# Designing an antibody against a ribosomal protein domain

The surface this antibody Fv covers is mostly helical, a patch where lysines and other polar residues surround leucines and a phenylalanine. It belongs to a ribosomal protein eL8/eL30/eS12/Gadd45 domain-containing protein from Lactobacillales. All structures and outcomes here are computed predictions, and none comes from an assay.

Target sequence: MSKYVKYLQLMGLAQRAGKLLSGTEGVMKALRSGQVRLVIAAEDLSESARRNLEAKCQQANVAFMQLATSEEISQALGKKRSVLALTDQGFAKSFLKSKGHTTMQ

Starting design: VH: QVQLVQSGAEVKKPGASVKVSCKASGYDIEFLYIHWVRQAPGQGLEWIGEFFVFFGDTNYNEKFKSKATMTVDTSTNTAYMELSSLRSEDTAVYYCASGFIFGDGSGLAYWGQGTLVTVSS VL: DIQMTQSPSSLSASVGDRVTITCSASSSVKDLYWYQQKPGKAPKLLIYDTSNLASGVPSRFSGSGSGTDYTFTISSLQPEDIATYYCQQDDGDSYTFGQGTKVEIK

Predicted structure:
Amino acid sequence: MSKYVKYLQLMGLAQRAGKLLSGTEGVMKALRSGQVRLVIAAEDLSESARRNLEAKCQQANVAFMQLATSEEISQALGKKRSVLALTDQGFAKSFLKSKGHTTMQ
Amino acid sequence: QVQLVQSGAEVKKPGASVKVSCKASGYDIEFLYIHWVRQAPGQGLEWIGEFFVFFGDTNYNEKFKSKATMTVDTSTNTAYMELSSLRSEDTAVYYCASGFIFGDGSGLAYWGQGTLVTVSS
Amino acid sequence: DIQMTQSPSSLSASVGDRVTITCSASSSVKDLYWYQQKPGKAPKLLIYDTSNLASGVPSRFSGSGSGTDYTFTISSLQPEDIATYYCQQDDGDSYTFGQGTKVEIK
Repeated sequence: MSKYVKYLQLMGLAQRAGKLLSGTEGVMKALRSGQVRLVIAAEDLSESARRNLEAKCQQANVAFMQLATSEEISQALGKKRSVLALTDQGFAKSFLKSKGHTTMQ
Repeated sequence: QVQLVQSGAEVKKPGASVKVSCKASGYDIEFLYIHWVRQAPGQGLEWIGEFFVFFGDTNYNEKFKSKATMTVDTSTNTAYMELSSLRSEDTAVYYCASGFIFGDGSGLAYWGQGTLVTVSS
Repeated sequence: DIQMTQSPSSLSASVGDRVTITCSASSSVKDLYWYQQKPGKAPKLLIYDTSNLASGVPSRFSGSGSGTDYTFTISSLQPEDIATYYCQQDDGDSYTFGQGTKVEIK
């Protein structure tokens, strides 16, 4: 059972609300256009992919976090994904704010 | 459009407890942050705590951790705050207030009408 | 704990006057909100995230600031603006209100 169940449910909600972009290419494009409020990547992203993505987020002044596996994210979104972006400030704040579900480490 | 309707005024003796309700309508309460705020007569606003309903997380002002207990019943779309060991200093209007877990316009956009709790011997 | 200090605690001004209220934090804050409260009523959100007007709020209200110092302005005071105004900070852990500023018409 994933410790990220509530986060994965929130991802599904954001996608149904039209406030979530997914896929590395789409997220990179959205970062350049200033639409992105938060980038979330799977914990099992390769180190080089993580570093590249995090650097792009830093350049765009966009928050970055990792949670869950690519498989868990893919199941929540209904398609094969390891990277997503929130385009809505409220959803982004909600993901960042939930201490009880992000800091099990 | 969220509406928050609170329970009616209460008069209590010192040492008693009171439970104030806050019924949300217009949206599922799971989409809301629920805050509690008090205002003693002639005084300013004082934040008591926040309930992040979607995750079931509570965040209390340290001053109120031993005084207030916040709960939510999602099946009735209603938030509650229980105050224990009431003292005369707890006499105040108690508000519930909310914002969405999404969208612009963070902050407390929606407020209940307030519940007066009077503690007197 | 972040303490919020509003200045002044009260003021009296004429219709049409520019009114300025300040809010100072004991340490840097990220999110700042302004509320209006009329006697016997619940507070009403006017400004979120320092400078954004909430839905339906007249453009005579504005906010600015950063770090520890924030300003709320009514560009042309109207009779219906008689109220007490509160700032509130949100640092993710606490949601501290200022002590309030009572605004009256001369």

Numbering is sequential along each chain, rather than following an antibody scheme. Each trial mutates the baseline, the best design so far, and is compared with it.

## 1. Heavy-chain F102P

What does proline do in place of this CDR-H3 phenylalanine?

Result: The mutation is predicted to be damaging, and the baseline stays. Heavy-chain Phe102 rests against target Phe91, whereas the variant cannot be placed reliably. Proline removes the aromatic ring and constrains the backbone, and either could matter.

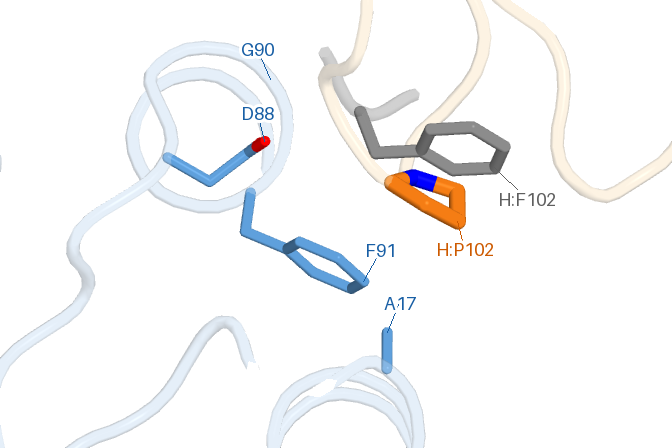
Heavy-chain F102P near target Asp88, Gly90 and Phe91, with the old side chain gray, the new one orange and target residues blue. In every panel, a dashed line is a polar contact in that particular model; the text goes by what most predictions agree on, which may be fewer bonds.

## 2. Heavy-chain F102K

How does lysine fare at the same position?

Result: Predicted affinity falls, so phenylalanine remains. Again no dependable binding arrangement emerges. Lysine is long but charged, probably a poor substitute for a ring lying against target Phe91.

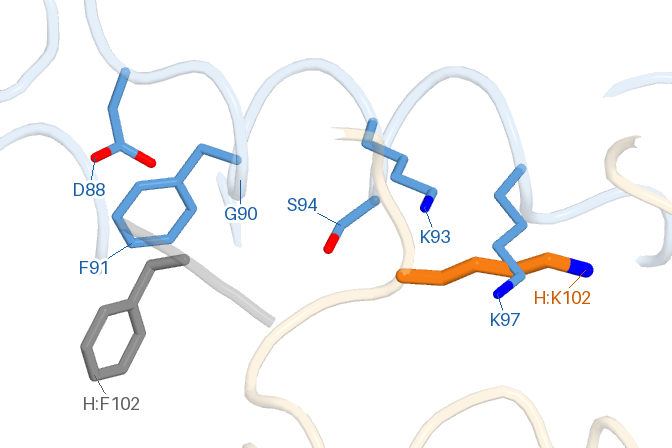
Heavy-chain F102K, laid onto the earlier design's pose, with target Phe91, Lys93 and Ser94.

## 3. Heavy-chain S106T

What follows from adding a methyl group to this CDR-H3 serine?

Result: The change is predicted to be advantageous and enters the baseline. Serine grazes target Lys93, and threonine brushes Gln89 too, while heavy-chain Phe55 loses contact with target His101. Threonine may fill the space better while staying polar, but such faint contacts explain little.

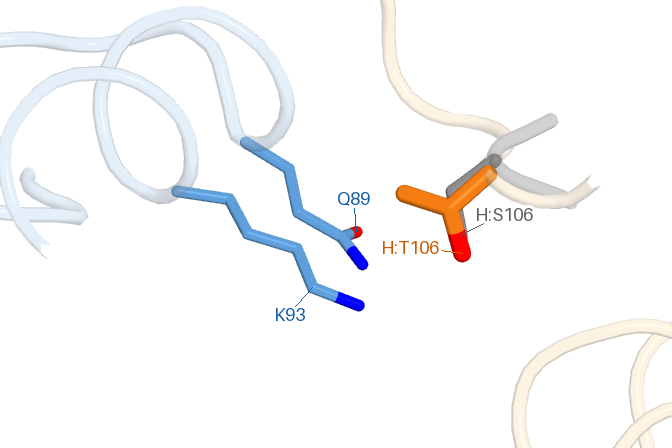
Heavy-chain S106T with target Gln89 and Lys93.

## 4. Heavy-chain D57H

What happens when a CDR-H2 aspartate becomes histidine?

Result: The swap is predicted to be tolerated, with no clear gain, so aspartate stays. It lies against target Lys99, whereas histidine only skims Ser98. The lysine contact seems dispensable.

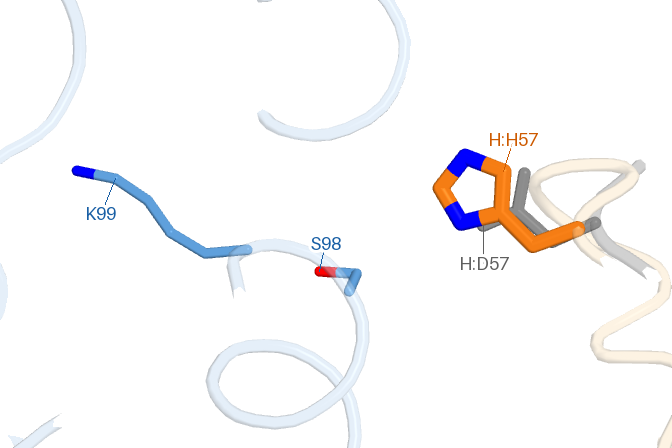
Heavy-chain D57H with target Ser98 and Lys99.

## 5. Heavy-chain I101T

How does threonine compare with isoleucine in CDR-H3?

Result: Predicted affinity falls sharply, and the baseline stands. Heavy-chain Ile101 hydrogen-bonds to target Ser94 through its backbone, and the variant has no trustworthy pose. Threonine has the same backbone atoms, so isoleucine's larger, nonpolar side chain may help seat the loop.

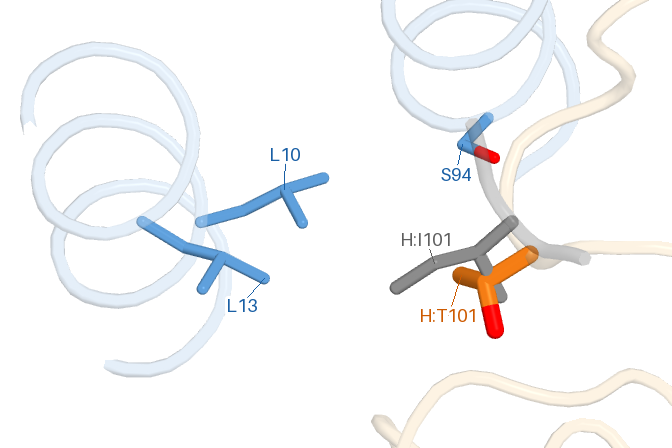
Heavy-chain I101T, laid onto the earlier design's pose, with target Leu10, Leu13 and Ser94.

## 6. Heavy-chain F102W

What does tryptophan bring to this CDR-H3 position?

Result: Predicted affinity rises, and heavy-chain Trp102 is carried forward. It keeps phenylalanine's contact with target Phe91 and also reaches Leu13. Together with the proline and lysine trials, this suggests a hydrophobic site suited to a broad ring.

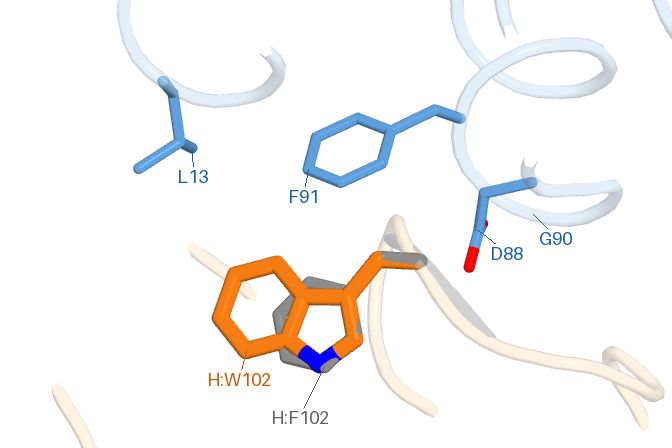
Heavy-chain F102W with target Leu13 and Phe91.

## 7. Heavy-chain F55K

What is the effect of lysine in place of this CDR-H2 ring?

Result: The mutation is predicted to be severely damaging and is dropped. Heavy-chain Phe55 nestles among target Lys6, Tyr7, Leu10 and Ser98, but the variant's placement is uncertain. Lysine probably gives up nonpolar packing while bringing positive charge close to Lys6.

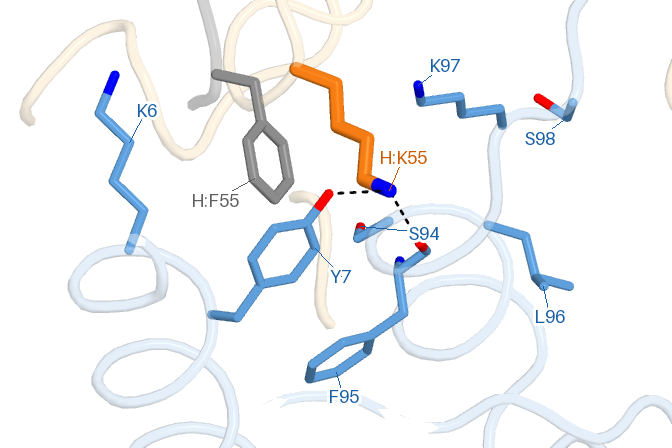
Heavy-chain F55K with target Lys6, Tyr7 and Ser98.

## 8. Heavy-chain Y33F

What happens when this CDR-H1 tyrosine loses its hydroxyl?

Result: Predicted affinity falls, so tyrosine stays. Both rings lie against target Lys97, but phenylalanine can only touch Ser94, where tyrosine forms a hydrogen bond. That bond is the likely difference.

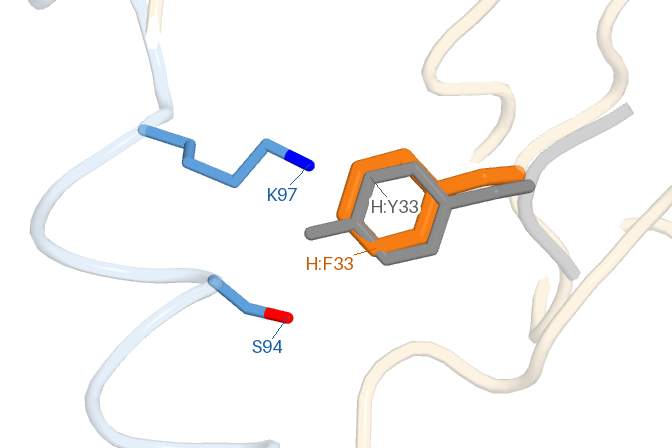
Heavy-chain Y33F with target Ser94 and Lys97.

## 9. Heavy-chain I101Y

How does tyrosine fare in place of the CDR-H3 isoleucine?

Result: A large fall in affinity is predicted, and isoleucine remains. Its backbone bonds to target Ser94 and, in this baseline, to the backbone of Phe91. The variant finds no convincing pose. Since threonine also does poorly, the loop may need isoleucine's particular size and nonpolar shape.

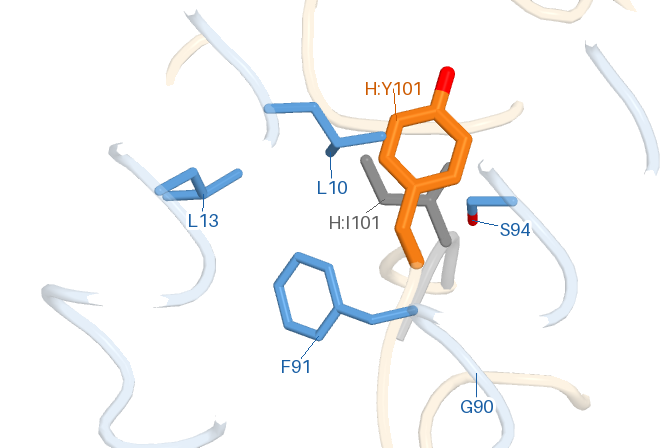
Heavy-chain I101Y with target Leu10, Leu13, Phe91 and Ser94.

## 10. Heavy-chain F31Y and light-chain D31Y

What comes of placing tyrosine in both CDR-H1 and CDR-L1?

Result: The pair is predicted to be advantageous, and both join the baseline. Heavy-chain Tyr31 meets target Leu13 just as phenylalanine does. Light-chain Tyr31 replaces a salt bridge to target Lys93 with packing, plausible because lysine has a long hydrocarbon stem. Neither mutation is tested alone, so neither can take the credit.

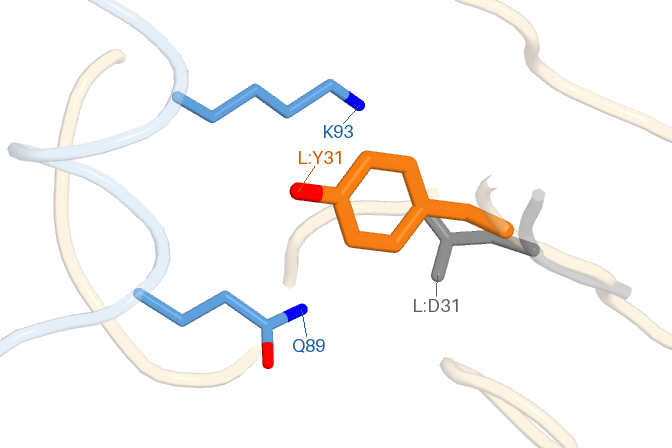
Light-chain D31Y with target Gln89 and Lys93.

## 11. Heavy-chain T106K

What does lysine do in place of the CDR-H3 threonine?

Result: Predicted affinity falls steeply, leaving the baseline unchanged. Threonine by now packs against target Gln89 and hydrogen-bonds to it, while lysine holds no lasting contact. It may be too long for the space, or be repelled by target Lys93.

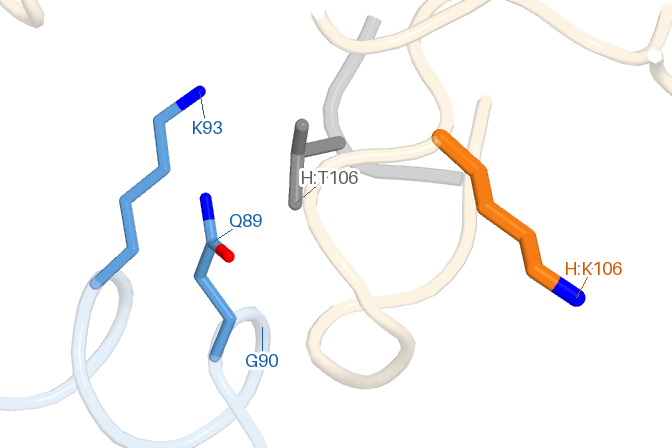
Heavy-chain T106K with target Gln89, Gly90 and Lys93.

## 12. Light-chain G92L

What changes when a CDR-L3 glycine becomes leucine?

Result: Predicted affinity rises, making this the baseline. Glycine hardly reaches target Lys97, but leucine settles against Lys93, Leu96 and Lys97, probably covering nonpolar surface that was left open. Light-chain Asp49 also gains a hydrogen bond to target Gln89.

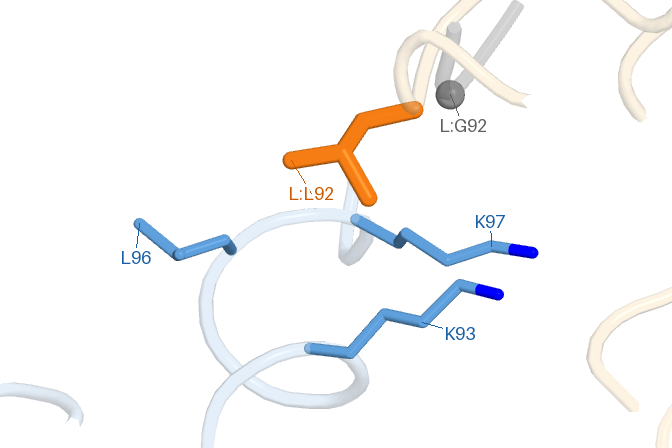
Light-chain G92L with target Lys93, Leu96 and Lys97.

## 13. Heavy-chain G103D

How does aspartate compare with glycine at this point in CDR-H3?

Result: The substitution is predicted to be damaging and is not kept. Glycine's backbone hydrogen-bonds to target Asp88 and the backbone of Gly90, and aspartate retains only the Gly90 bond. Crowding could be responsible, perhaps along with repulsion from Asp88.

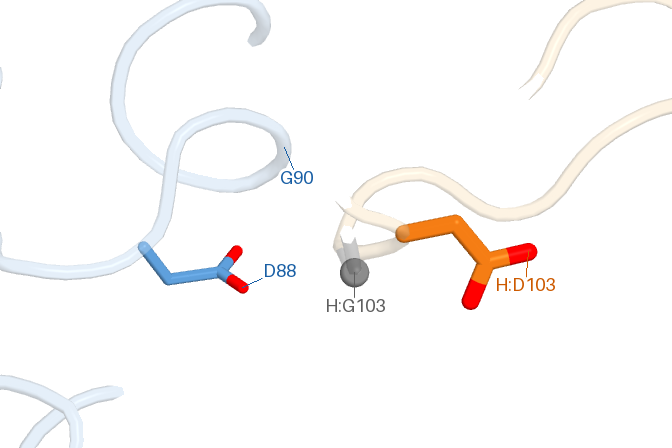
Heavy-chain G103D with target Asp88 and Gly90.

## 14. Heavy-chain Y31F and Y33V

What happens when these CDR-H1 tyrosines become phenylalanine and valine?

Result: Together they are predicted to be highly damaging, and both are discarded. Heavy-chain Phe31 still meets target Leu13, but heavy-chain Val33 loses tyrosine's hold on Ser94 and Lys97. Contacts elsewhere with target Leu13, Gln89 and Ser98 also go, although light-chain Asp90 gains a salt bridge to Lys97. Valine is the likelier cause, but this trial cannot separate the two.

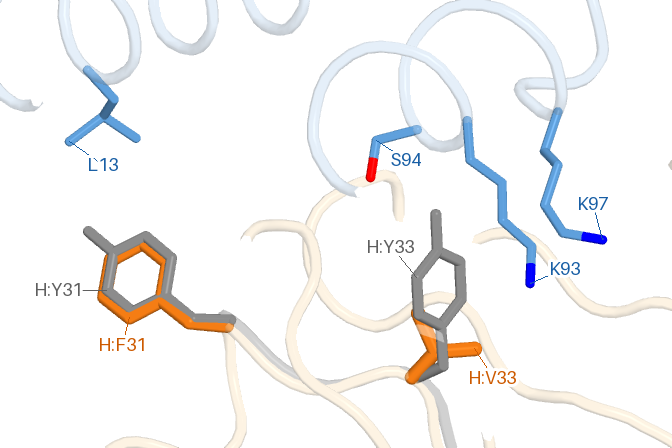
Heavy-chain Y31F and Y33V with target Leu13, Ser94 and Lys97.

## 15. Heavy-chain Y33H

What does histidine do in place of this CDR-H1 tyrosine?

Result: Predicted affinity falls, and tyrosine is retained. Histidine still leans on target Lys97 but loses both the packing and the hydrogen bond with Ser94. The position appears to need tyrosine's reach as well as a polar tip.

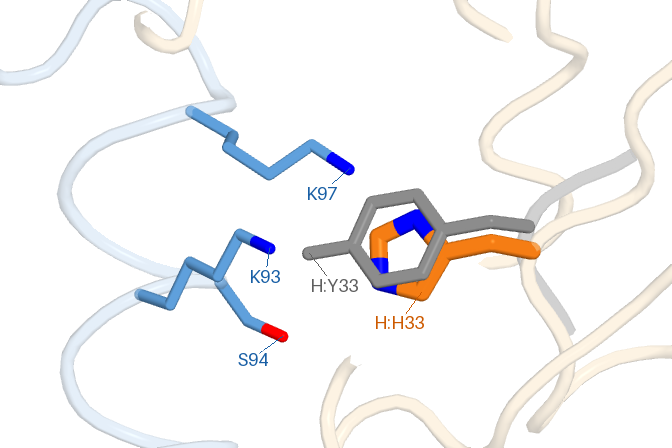
Heavy-chain Y33H with target Ser94 and Lys97.

## 16. Light-chain D49E

What is the effect of lengthening this CDR-L2 acid?

Result: Glutamate is predicted to be tolerated, about level with the baseline, which stays. Both acids hydrogen-bond to target Gln89. Glutamate also packs against it, while light-chain Tyr31 stops doing so, and these changes may cancel.

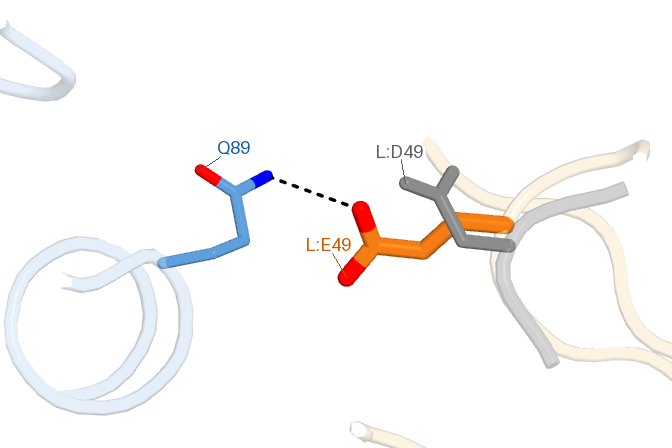
Light-chain D49E with target Gln89.

## 17. Light-chain D90G

What follows when this CDR-L3 aspartate becomes glycine?

Result: The model predicts a fall in affinity, so aspartate stays. Its salt bridge to target Lys93 disappears, and glycine makes no lasting contact. Light-chain Leu92 gains a backbone hydrogen bond to target Lys97, but packing elsewhere on Gln89, Ser94 and Ser98 is lost. The charge pair may help align the wider interface.

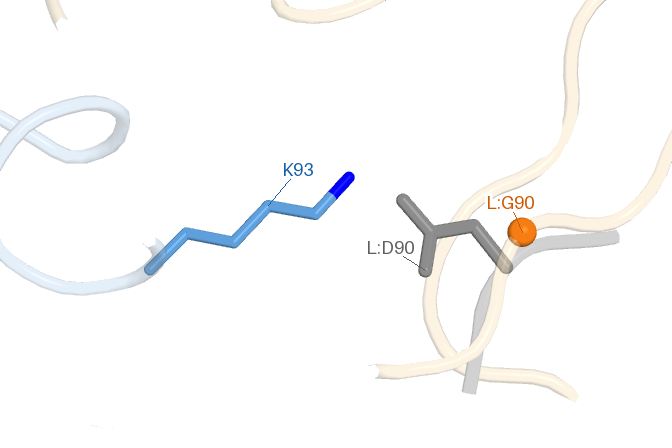
Light-chain D90G with target Lys93.

## 18. Heavy-chain G103S

How does serine fare in place of the CDR-H3 glycine?

Result: Serine is predicted to be damaging, and glycine remains. Serine keeps the backbone bond to target Asp88, and its hydroxyl bonds to Asp88 and the backbones of Gln89 and Gly90. However, the backbone-to-backbone bond with Gly90 goes, heavy-chain Trp102 leaves target Leu13, and heavy-chain Thr106 stops packing on Lys93. As with aspartate, a side chain here may displace the loop, a cost that new hydrogen bonds do not repay.

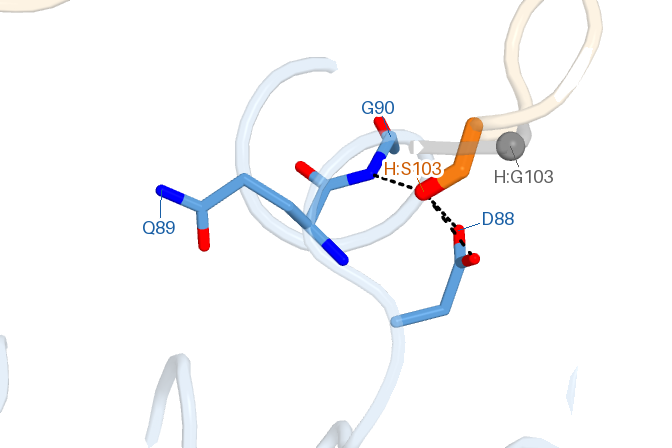
Heavy-chain G103S with target Asp88, Gln89 and Gly90.

## The final design

The best design comes from trial 12 and carries heavy-chain F31Y, F102W and S106T with light-chain D31Y and G92L. Its predicted affinity is far above that of the start, and its interface is modelled with confidence.

Final sequence: VH: QVQLVQSGAEVKKPGASVKVSCKASGYDIEYLYIHWVRQAPGQGLEWIGEFFVFFGDTNYNEKFKSKATMTVDTSTNTAYMELSSLRSEDTAVYYCASGFIWGDGTGLAYWGQGTLVTVSS VL: DIQMTQSPSSLSASVGDRVTITCSASSSVKYLYWYQQKPGKAPKLLIYDTSNLASGVPSRFSGSGSGTDYTFTISSLQPEDIATYYCQQDDLDSYTFGQGTKVEIK

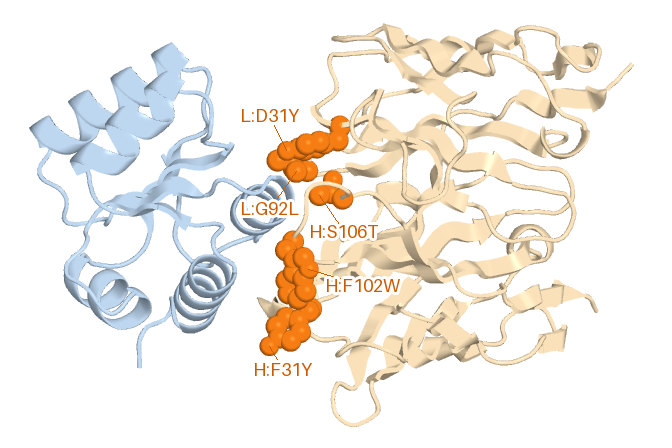
The whole final complex, with the target pale blue, the binder pale orange and side chains that differ from the start as orange spheres.

## What this target wants

The predictions favor aromatic rings on the target's nonpolar surface: heavy-chain Trp102 against Leu13 and Phe91, and heavy-chain Phe55 among Lys6, Tyr7 and Leu10. In CDR-H3 they favor heavy-chain Ile101 and Gly103, whose backbones bond to the target, and the small, polar heavy-chain Thr106 beside Gln89 and Lys93.

Around target Lys93 and Lys97, they favor both charge pairing and packing. Light-chain Asp90 supplies a salt bridge, light-chain Leu92 covers the lysine stems and Leu96, and heavy-chain Tyr33 lies on Lys97 while bonding to Ser94. The tyrosines at position 31 of each chain are supported only as a pair. Heavy-chain 57 and light-chain 49 each tolerate the one alternative tried.

The predictions argue against lysine at heavy-chain 55, 102 or 106, proline at heavy-chain 102, and stripping the acid from light-chain 90. They also disfavor every replacement tried for heavy-chain Tyr33, Ile101 and Gly103, even one that adds hydrogen bonds.